The target is a type III secretion protein from Acetobacter.

Target sequence: MTMPAALPPTVQMIQSMHSSHLQLRLPALRRETILRLQACTRLTGKLSDLFPSETFQQPPAAQTACEALASQTSHVIMQAGYRMSALTYWRELAKHVDKHSVTLIDSALGAELRLSAIRLGAQLAGHSPSPLTSPPTSTSPTEPQVLIRTLTDFAHSCLARWHMTLRAEYRPVARLKLPATNLPQAAAGHFDPVILYVAQEITGHV

Starting binder sequence: MDESDSKSFIIILELILVLAPDIFPDEFSDEIESIFAEDDFSDESFEALIKIVNKRYGKVDSLEDILSVMLDEAE

Computed backbone of the complex, before any changes:
């Protein structure tokens, strides 16, 4: 949702950060209360007092799609990670065609994610050069819950790789868009093409 | 326990005190601040805060309830 009236940078950052950073600093509050505080523009600016003042320094103008991705909300960035993962695992997603498996996968990840990843994955796999590489595990999980967990873990690994490769000025901003827990091991560098592809797709940045 | 719960409680109280001047009428915000003017966050002061907010807005038993009232007033 684009607002022509510019919000102060601190309000914009707090509203776009992953809610777990606020939860970590206000552990006695229920998650519902945290989300309400985060969404309330009038109160959100005061939440900046929970963070060191340098936290809200704006990075320089984005020069790459991966940098432009860092300005998106945590929700958009987390969904980008799932898209990177789904495109990488598009063949595994395509193998689960029975109603039970499709229902579980779509409930966890969304039907649009699954269907679009299968369609686009097939197209991209045929390109030369392809932005896609073989997934880190070559086994075909027979259980849909195993696939869901594998996709989720790899999404977080792709986002950790994305974060790791950013310029130093972008790493603090991007870190706040990811869950407050320790980052997982970053995906291998040969996944950089699919990470870049999705960042370009979301941001429109070249 | 303990120190972790006490620190979380203090942080939430400090947030309430920072937010109150922006949300509540000046006279009520001043009343809130006066509760803590001479005390270190005593149980008596917390009970007094809950009591005056409950008297004015109702259905307040905790600091989180106070934040909910503030969110309702801000929205």
């Amino acid at each position: 949702m684009t607002m022509p009236a510019a919000l102060p940078p601190t309000v914009q950052m707090i509203q776009s950060m992953h809610s777990s950073h606020l939860q970590l600093r206000l552990p006695a509050l229920r998650r519902e209360t945290i989300l309400r505080l985060q969404a309330c523009t009038r109160l959100t600016g005061k939440l900046s007092d929970l963070f060191p003042s340098e936290t809200f320094q704006q990075p320089p103008a984005a020069q790459t799609a991966c940098e432009a991705l860092a300005s998106q909300t945590s929700h958009v960035i987390m969904q980008a990670g799932y898209r990177m993962s789904a495109l990488t695992y598009w063949r595994e997603l395509a193998k689960h065609v029975d109603k039970h498996s499709v229902t579980l996968i779509d409930s966890a990840l969304g039907a649009e994610l699954r269907l679009s990843a299968i369609r686009l994955g097939a197209q991209l796999a045929g390109h030369s050069p392809s932005p896609l590489t073989s997934p880190p595990t070559s086994t075909s999980p027979t259980e849909p819950q195993v696939l869901i967990r594998t996709l989720t873990d790899f999404a977080h690994s792709c986002l950790a790789r994305w974060h790791m490769t950013l310029r130093a000025e972008y790493r603090p901003v991007a870190r706040l868009k990811l869950p407050a827990t320790n980052l997982p091991q970053a995906a291998a560098g040969h996944f950089d093409p699919v990470i870049l592809y999705v960042a370009q797709e979301i941001t429109g940045h070249v | 326990m303990d120190e972790s719960d006490s620190k979380s409680f203090i942080i939430i109280l400090e947030l309430i005190l920072v937010l109150a001047p922006d949300i509540f009428p000046d006279e009520f915000s001043d009343e809130i601040e006066s509760i803590f003017a001479e005390d270190d966050f005593s149980d008596e002061s917390f009970e007094a805060l809950i009591k005056i907010v409950n008297k004015r807005y109702g259905k307040v038993d905790s600091l989180e309830d106070i934040l909910s009232v503030m969110l309702d007033e801000a929205e």

All structures and binding changes described here were computed by a structure prediction model, not measured.

## Position 75

The first mutant changed E to D at position 75, which was predicted to be tolerated. In the binder's terminal loop, E75 had formed a salt bridge with target R36, which the shorter aspartate only grazed. That bridge appeared dispensable, and the starting design remained the parent sequence.

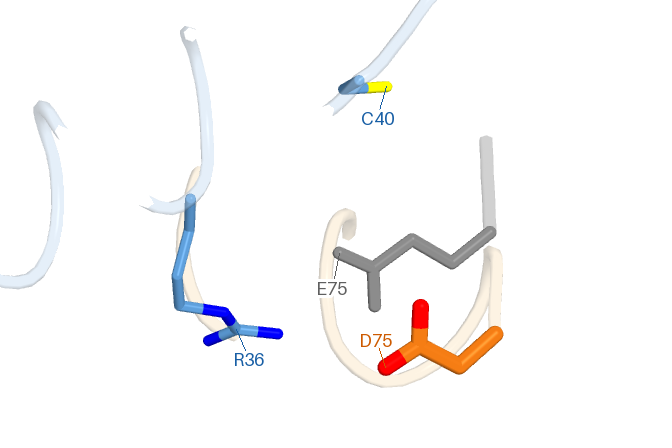
E to D at position 75 near target R36 and C40, with the old side chain gray, the new one orange and target residues blue. In every panel, a dashed line is a polar contact in that particular model; a bond that most other predictions lack is treated as absent in the text.

## Position 64

With E to L at position 64, computed binding went down sharply. From binder helix 4, E64 had packed against target L29, R30 and T33, hydrogen bonding to T33 and the R30 backbone. Leucine cannot make those bonds, which may explain why the mutant could not be placed reliably.

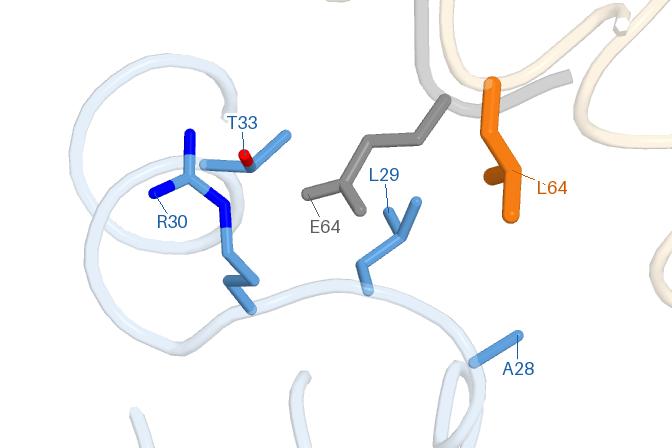
E to L at position 64, with target A28, L29, R30 and T33.

## Position 74

Substituting A to V at position 74 left the modelled interaction essentially unchanged. The alanine, in helix 4, had rested against target R42 and L43, whereas valine merely brushed R42. Nearby contacts rearranged without net benefit, and the substitution was not kept.

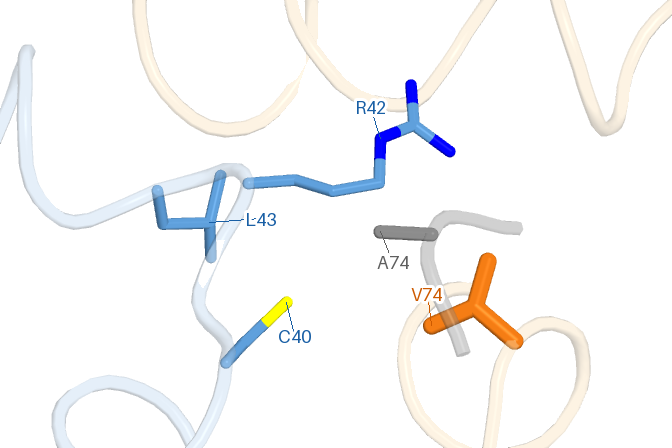
A to V at position 74, with target C40, R42 and L43.

## Positions 31 and 68

Combining E to R at position 31 with S to V at position 68 was predicted to improve binding, and this mutant became the parent sequence. Position 31, in helix 2, had no consistent target contact before or after. In helix 4, serine had skimmed target R36, while valine lightly touched R30 and T33 as well.

Binder E14 gained a salt bridge to target K46, and binder L15 reached target L37, but both had also happened with valine at 74, to no advantage. The contacts therefore left the gain unexplained, and neither substitution could be credited alone.

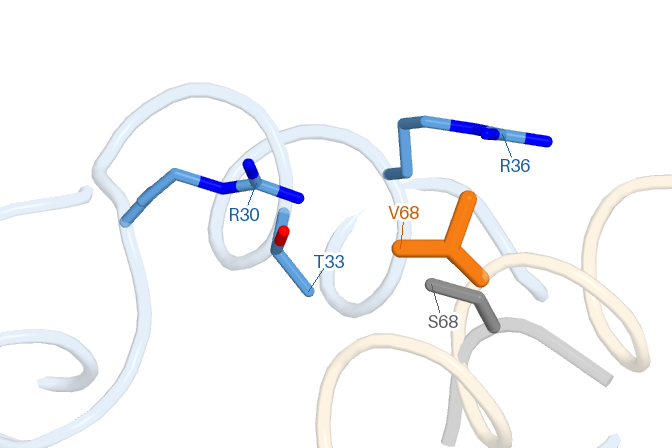
S to V at position 68, with target R30, T33 and R36.

## Positions 15 and 71

The pairing of L to I at position 15 and L to Y at position 71 was computed to be very unfavorable. Binder L15, in helix 1, had packed against target L37, L43, K46 and L47, and binder L71, in helix 4, against R36, L37 and C40. Both leucines thus met the same largely hydrophobic patch, and replacing them left no dependable binding pose.

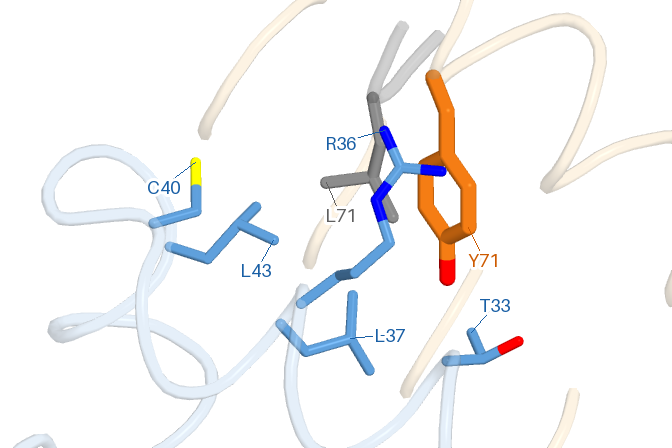
L to Y at position 71, overlaid on the parent's pose, with target T33, R36, L37, C40 and L43.

## Position 15

On its own, L to I at position 15 weakened the modelled interaction. Isoleucine held on to target L37 and L43 but lost K46 and L47, probably because branching nearer the backbone altered its reach. The larger loss in the preceding mutant suggested that tyrosine had added to the damage.

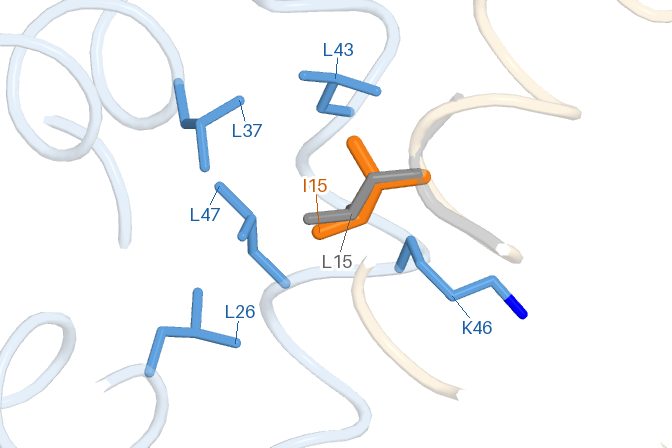
L to I at position 15, with target L26, L37, L43, K46 and L47.

## Position 14

The charge reversal E to R at position 14 was predicted to be tolerated. In helix 1, it replaced the salt bridge to target K46 with neighboring positive charges, while binder V18 gained packing against K46. The bridge seemed to contribute little, and the parent sequence was retained.

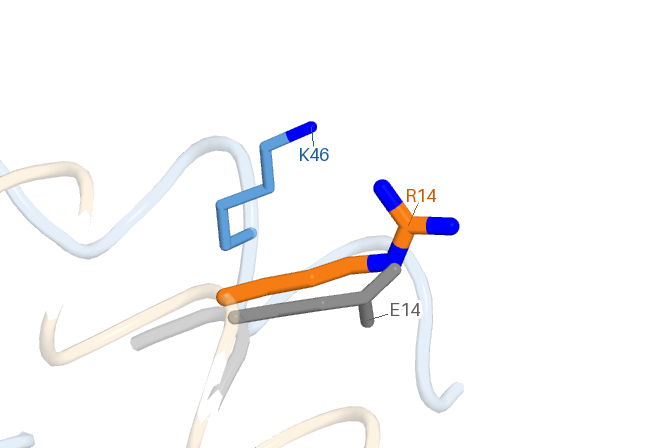
E to R at position 14, with target K46.

## Positions 18 and 71

Computed binding fell steeply with V to Q at position 18 plus L to F at position 71. Glutamine, in helix 1, still packed against target L43, and phenylalanine added L43 to the leucine's contacts; binder E14 lost its bridge to target K46. A polar amide or a bulky ring may have fitted this greasy surface poorly, but their effects could not be separated.

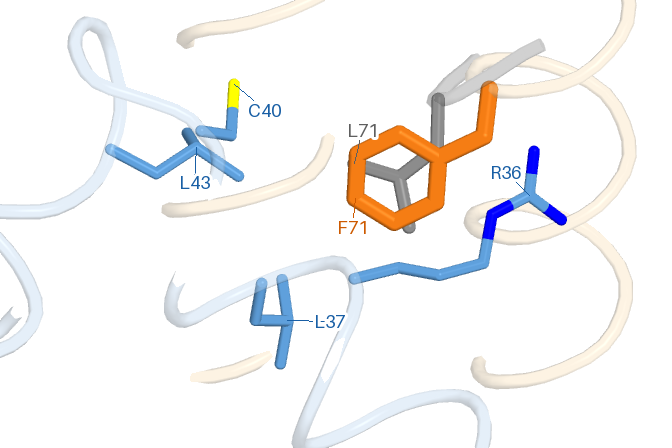
L to F at position 71, with target R36, L37, C40 and L43.

## Position 64

Changing E to R at position 64 was predicted to impair binding. In the parent sequence, E64 now made a salt bridge with target R30 alongside its hydrogen bonds. Arginine lost all these polar interactions and packed only against target A28 and L29, consistent with a site that prefers an acceptor and a negative charge.

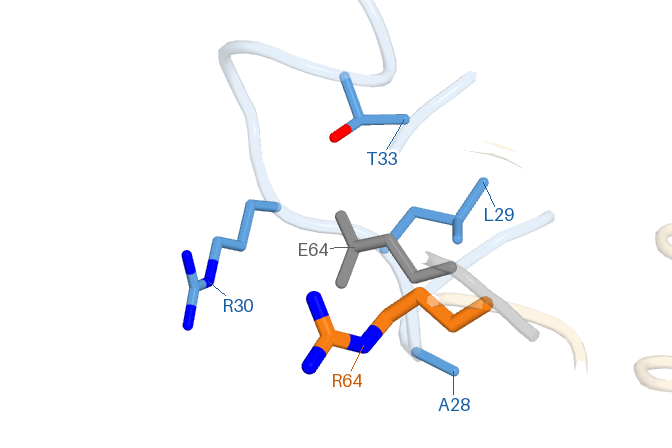
E to R at position 64, with target A28, L29, R30 and T33.

## Positions 15 and 64

Together, L to E at position 15 and E to T at position 64 were predicted to be severely damaging. The model found no convincing placement. Glutamate would bring charge among the target's L37, L43 and L47, while threonine is neutral and probably too short to reproduce the bonds to target R30 and T33. Either could have been responsible.

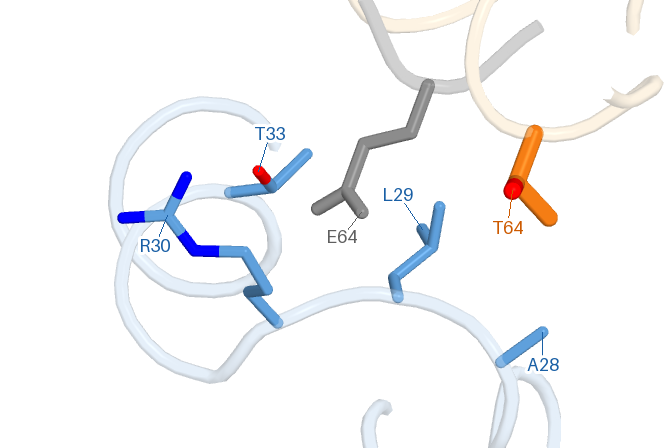
E to T at position 64, with target A28, L29, R30 and T33.

## Positions 64 and 75

The modelled interaction became much weaker with E to Q at position 64 and E to W at position 75. Glutamine preserved the packing and hydrogen bonds but not the salt bridge to target R30. Tryptophan gave up the bridge to target R36 and found no lasting contact. Since aspartate at 75 had been tolerated, the missing charge at 64 was a plausible cause, though tryptophan could have carried its own cost.

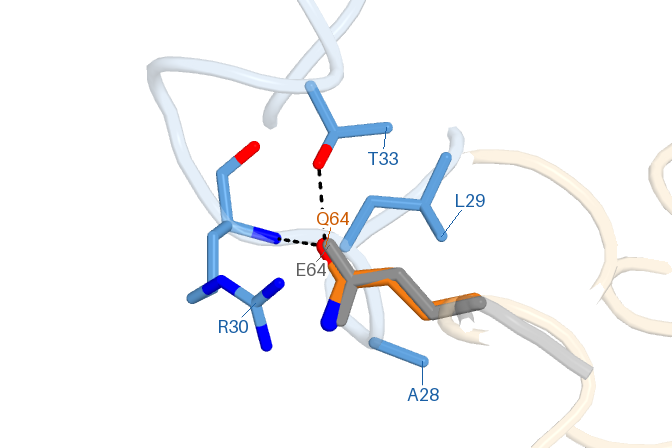
E to Q at position 64, with target A28, L29, R30 and T33.

## Position 19

The single substitution L to N at position 19 sent computed binding far down. This helix 1 residue kept its backbone hydrogen bond to target R42 but no longer packed against target L43. That pointed to the hydrophobic side chain as the important feature.

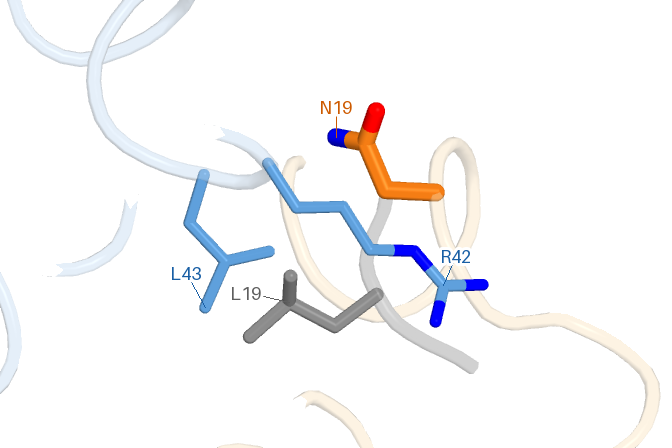
L to N at position 19, with the old binder overlaid on the new pose, beside target R42 and L43.

## Positions 71 and 74

A mutant carrying L to Y at position 71 and A to Q at position 74 was computed to be strongly unfavorable. No reliable pose emerged. Binder A74 had only brushed target R42, whereas binder L71 had sat against R36, L37 and C40. Suspicion again fell on the bulky aromatic residue, although it was never tested alone.

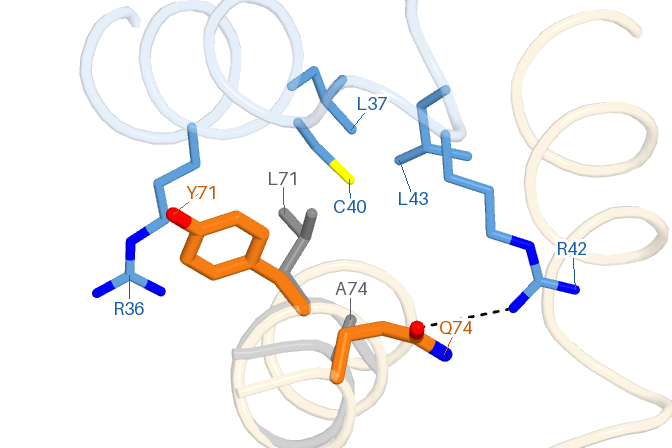
L to Y at position 71 and A to Q at position 74, with target R36, L37, C40, R42 and L43.

## Position 11

Trimming I to V at position 11 was predicted to be advantageous, and this became the parent sequence. Like isoleucine, valine packed from helix 1 against target L26 and L50. Binder D22 gained a salt bridge to target R42, while the bridge from binder E14 and the backbone hydrogen bond from binder L19 disappeared. The smaller side chain may have let the helix settle more comfortably.

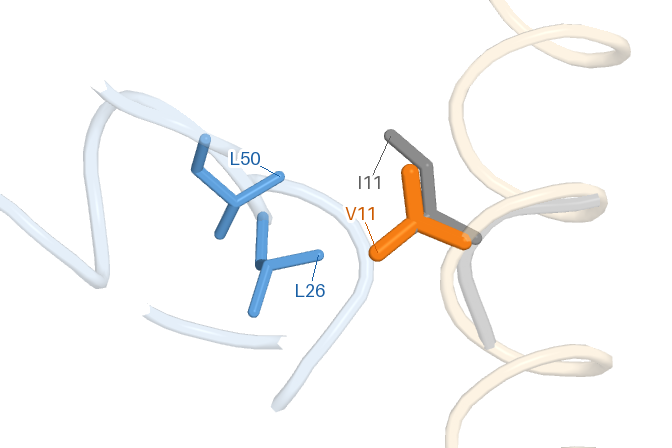
I to V at position 11, with target L26 and L50.

## Positions 15 and 64

Introducing L to I at position 15 with E to D at position 64 was predicted to impair binding greatly. Isoleucine again missed target K46 and L47, while aspartate kept all of glutamate's interactions. Elsewhere, binder V11 lost target L26, and binder L19 and D22 lost their hold on R42. The drop exceeded that seen earlier with isoleucine alone, so the shorter acid may have pulled the binder out of position.

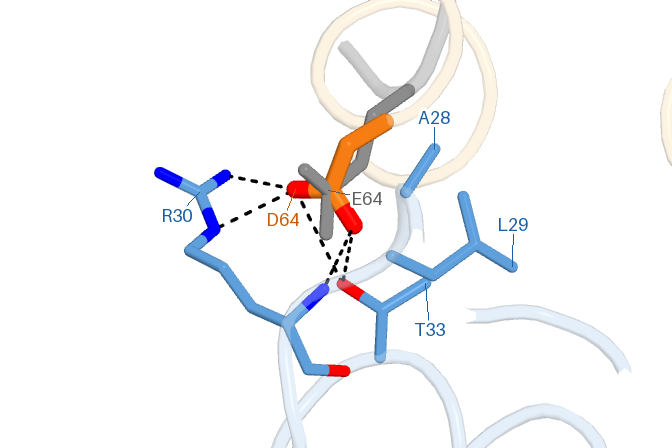
E to D at position 64, with target A28, L29, R30 and T33.

## Positions 15 and 46

Computed binding went down with L to I at position 15 and F to I at position 46. Binder position 46, in helix 3, made no persistent target contact with either residue. I15 once more lacked target K46 and L47, and the decline resembled that of the single substitution, which could have accounted for it.

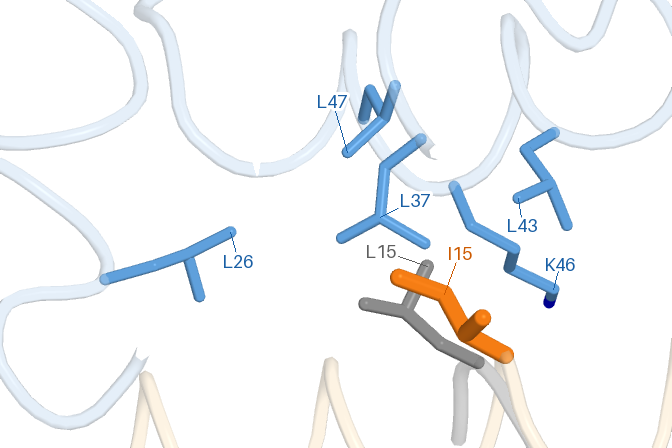
L to I at position 15, with target L26, L37, L43, K46 and L47.

## Position 63

The exchange of L to I at position 63 was computed to be unfavorable. Neither residue engaged the target steadily, but binder L71 lost target C40, and binder L19 and D22 lost their packing and salt bridge with R42. Branching next to E64 may have disturbed helix 4 indirectly.

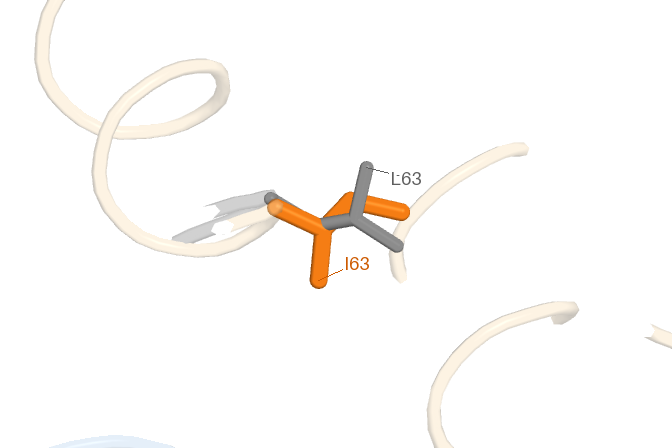
L to I at position 63, with no target residue close enough to draw.

## Position 69

After V to T at position 69, the modelled interaction was weaker. This helix 4 position had no regular target contact either way, yet the same packing and salt bridge with target R42 were lost. Threonine's polarity may have unsettled the binder's own packing, though the contacts did not establish this.

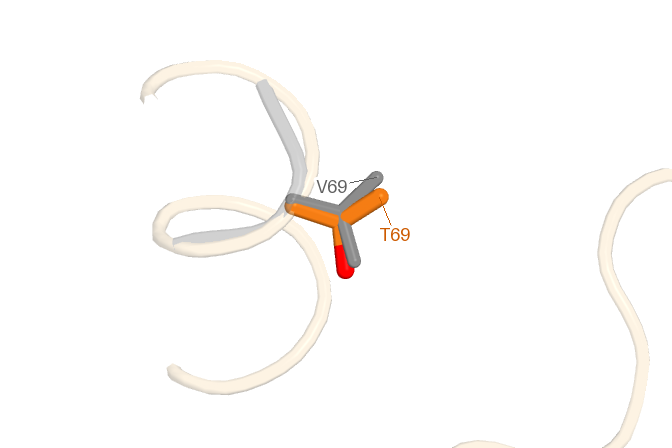
V to T at position 69, with no target residue close enough to draw.

## What the predictions favor

The best design carried I to V at position 11, E to R at position 31 and S to V at position 68. Its interface was confidently modelled, and its predicted binding was far stronger than the starting design's.

Final binder sequence: MDESDSKSFIVILELILVLAPDIFPDEFSDRIESIFAEDDFSDESFEALIKIVNKRYGKVDSLEDILVVMLDEAE

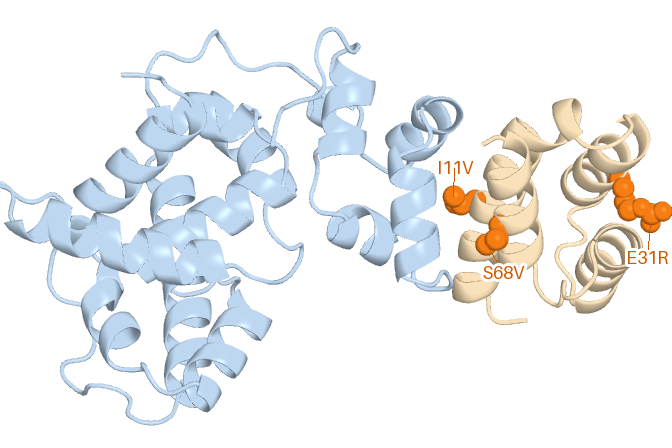
The final complex, with the target pale blue, the binder pale orange and the side chains that differ from the start as orange spheres.

The predictions favored aliphatic side chains from binder helices 1 and 4 against the target's leucines: valine at 11 beside L26 and L50, leucine at 15 against L37, L43 and L47, and leucine at 19 on L43. Leucine also looked preferable at 71, where every mutant with an aromatic residue fared badly, albeit always alongside another substitution.

The main polar anchor was binder E64, whose charge and length appeared to suit target R30 and T33. The salt bridge from binder D22 to target R42 accompanied the best design, while those from positions 14 and 75 seemed expendable. The predictions argued against isoleucine at 15, polar residues on the hydrophobic patch and replacing E64. They also disfavored the conservative substitutions tried at 63 and 69, even without steady target contact there.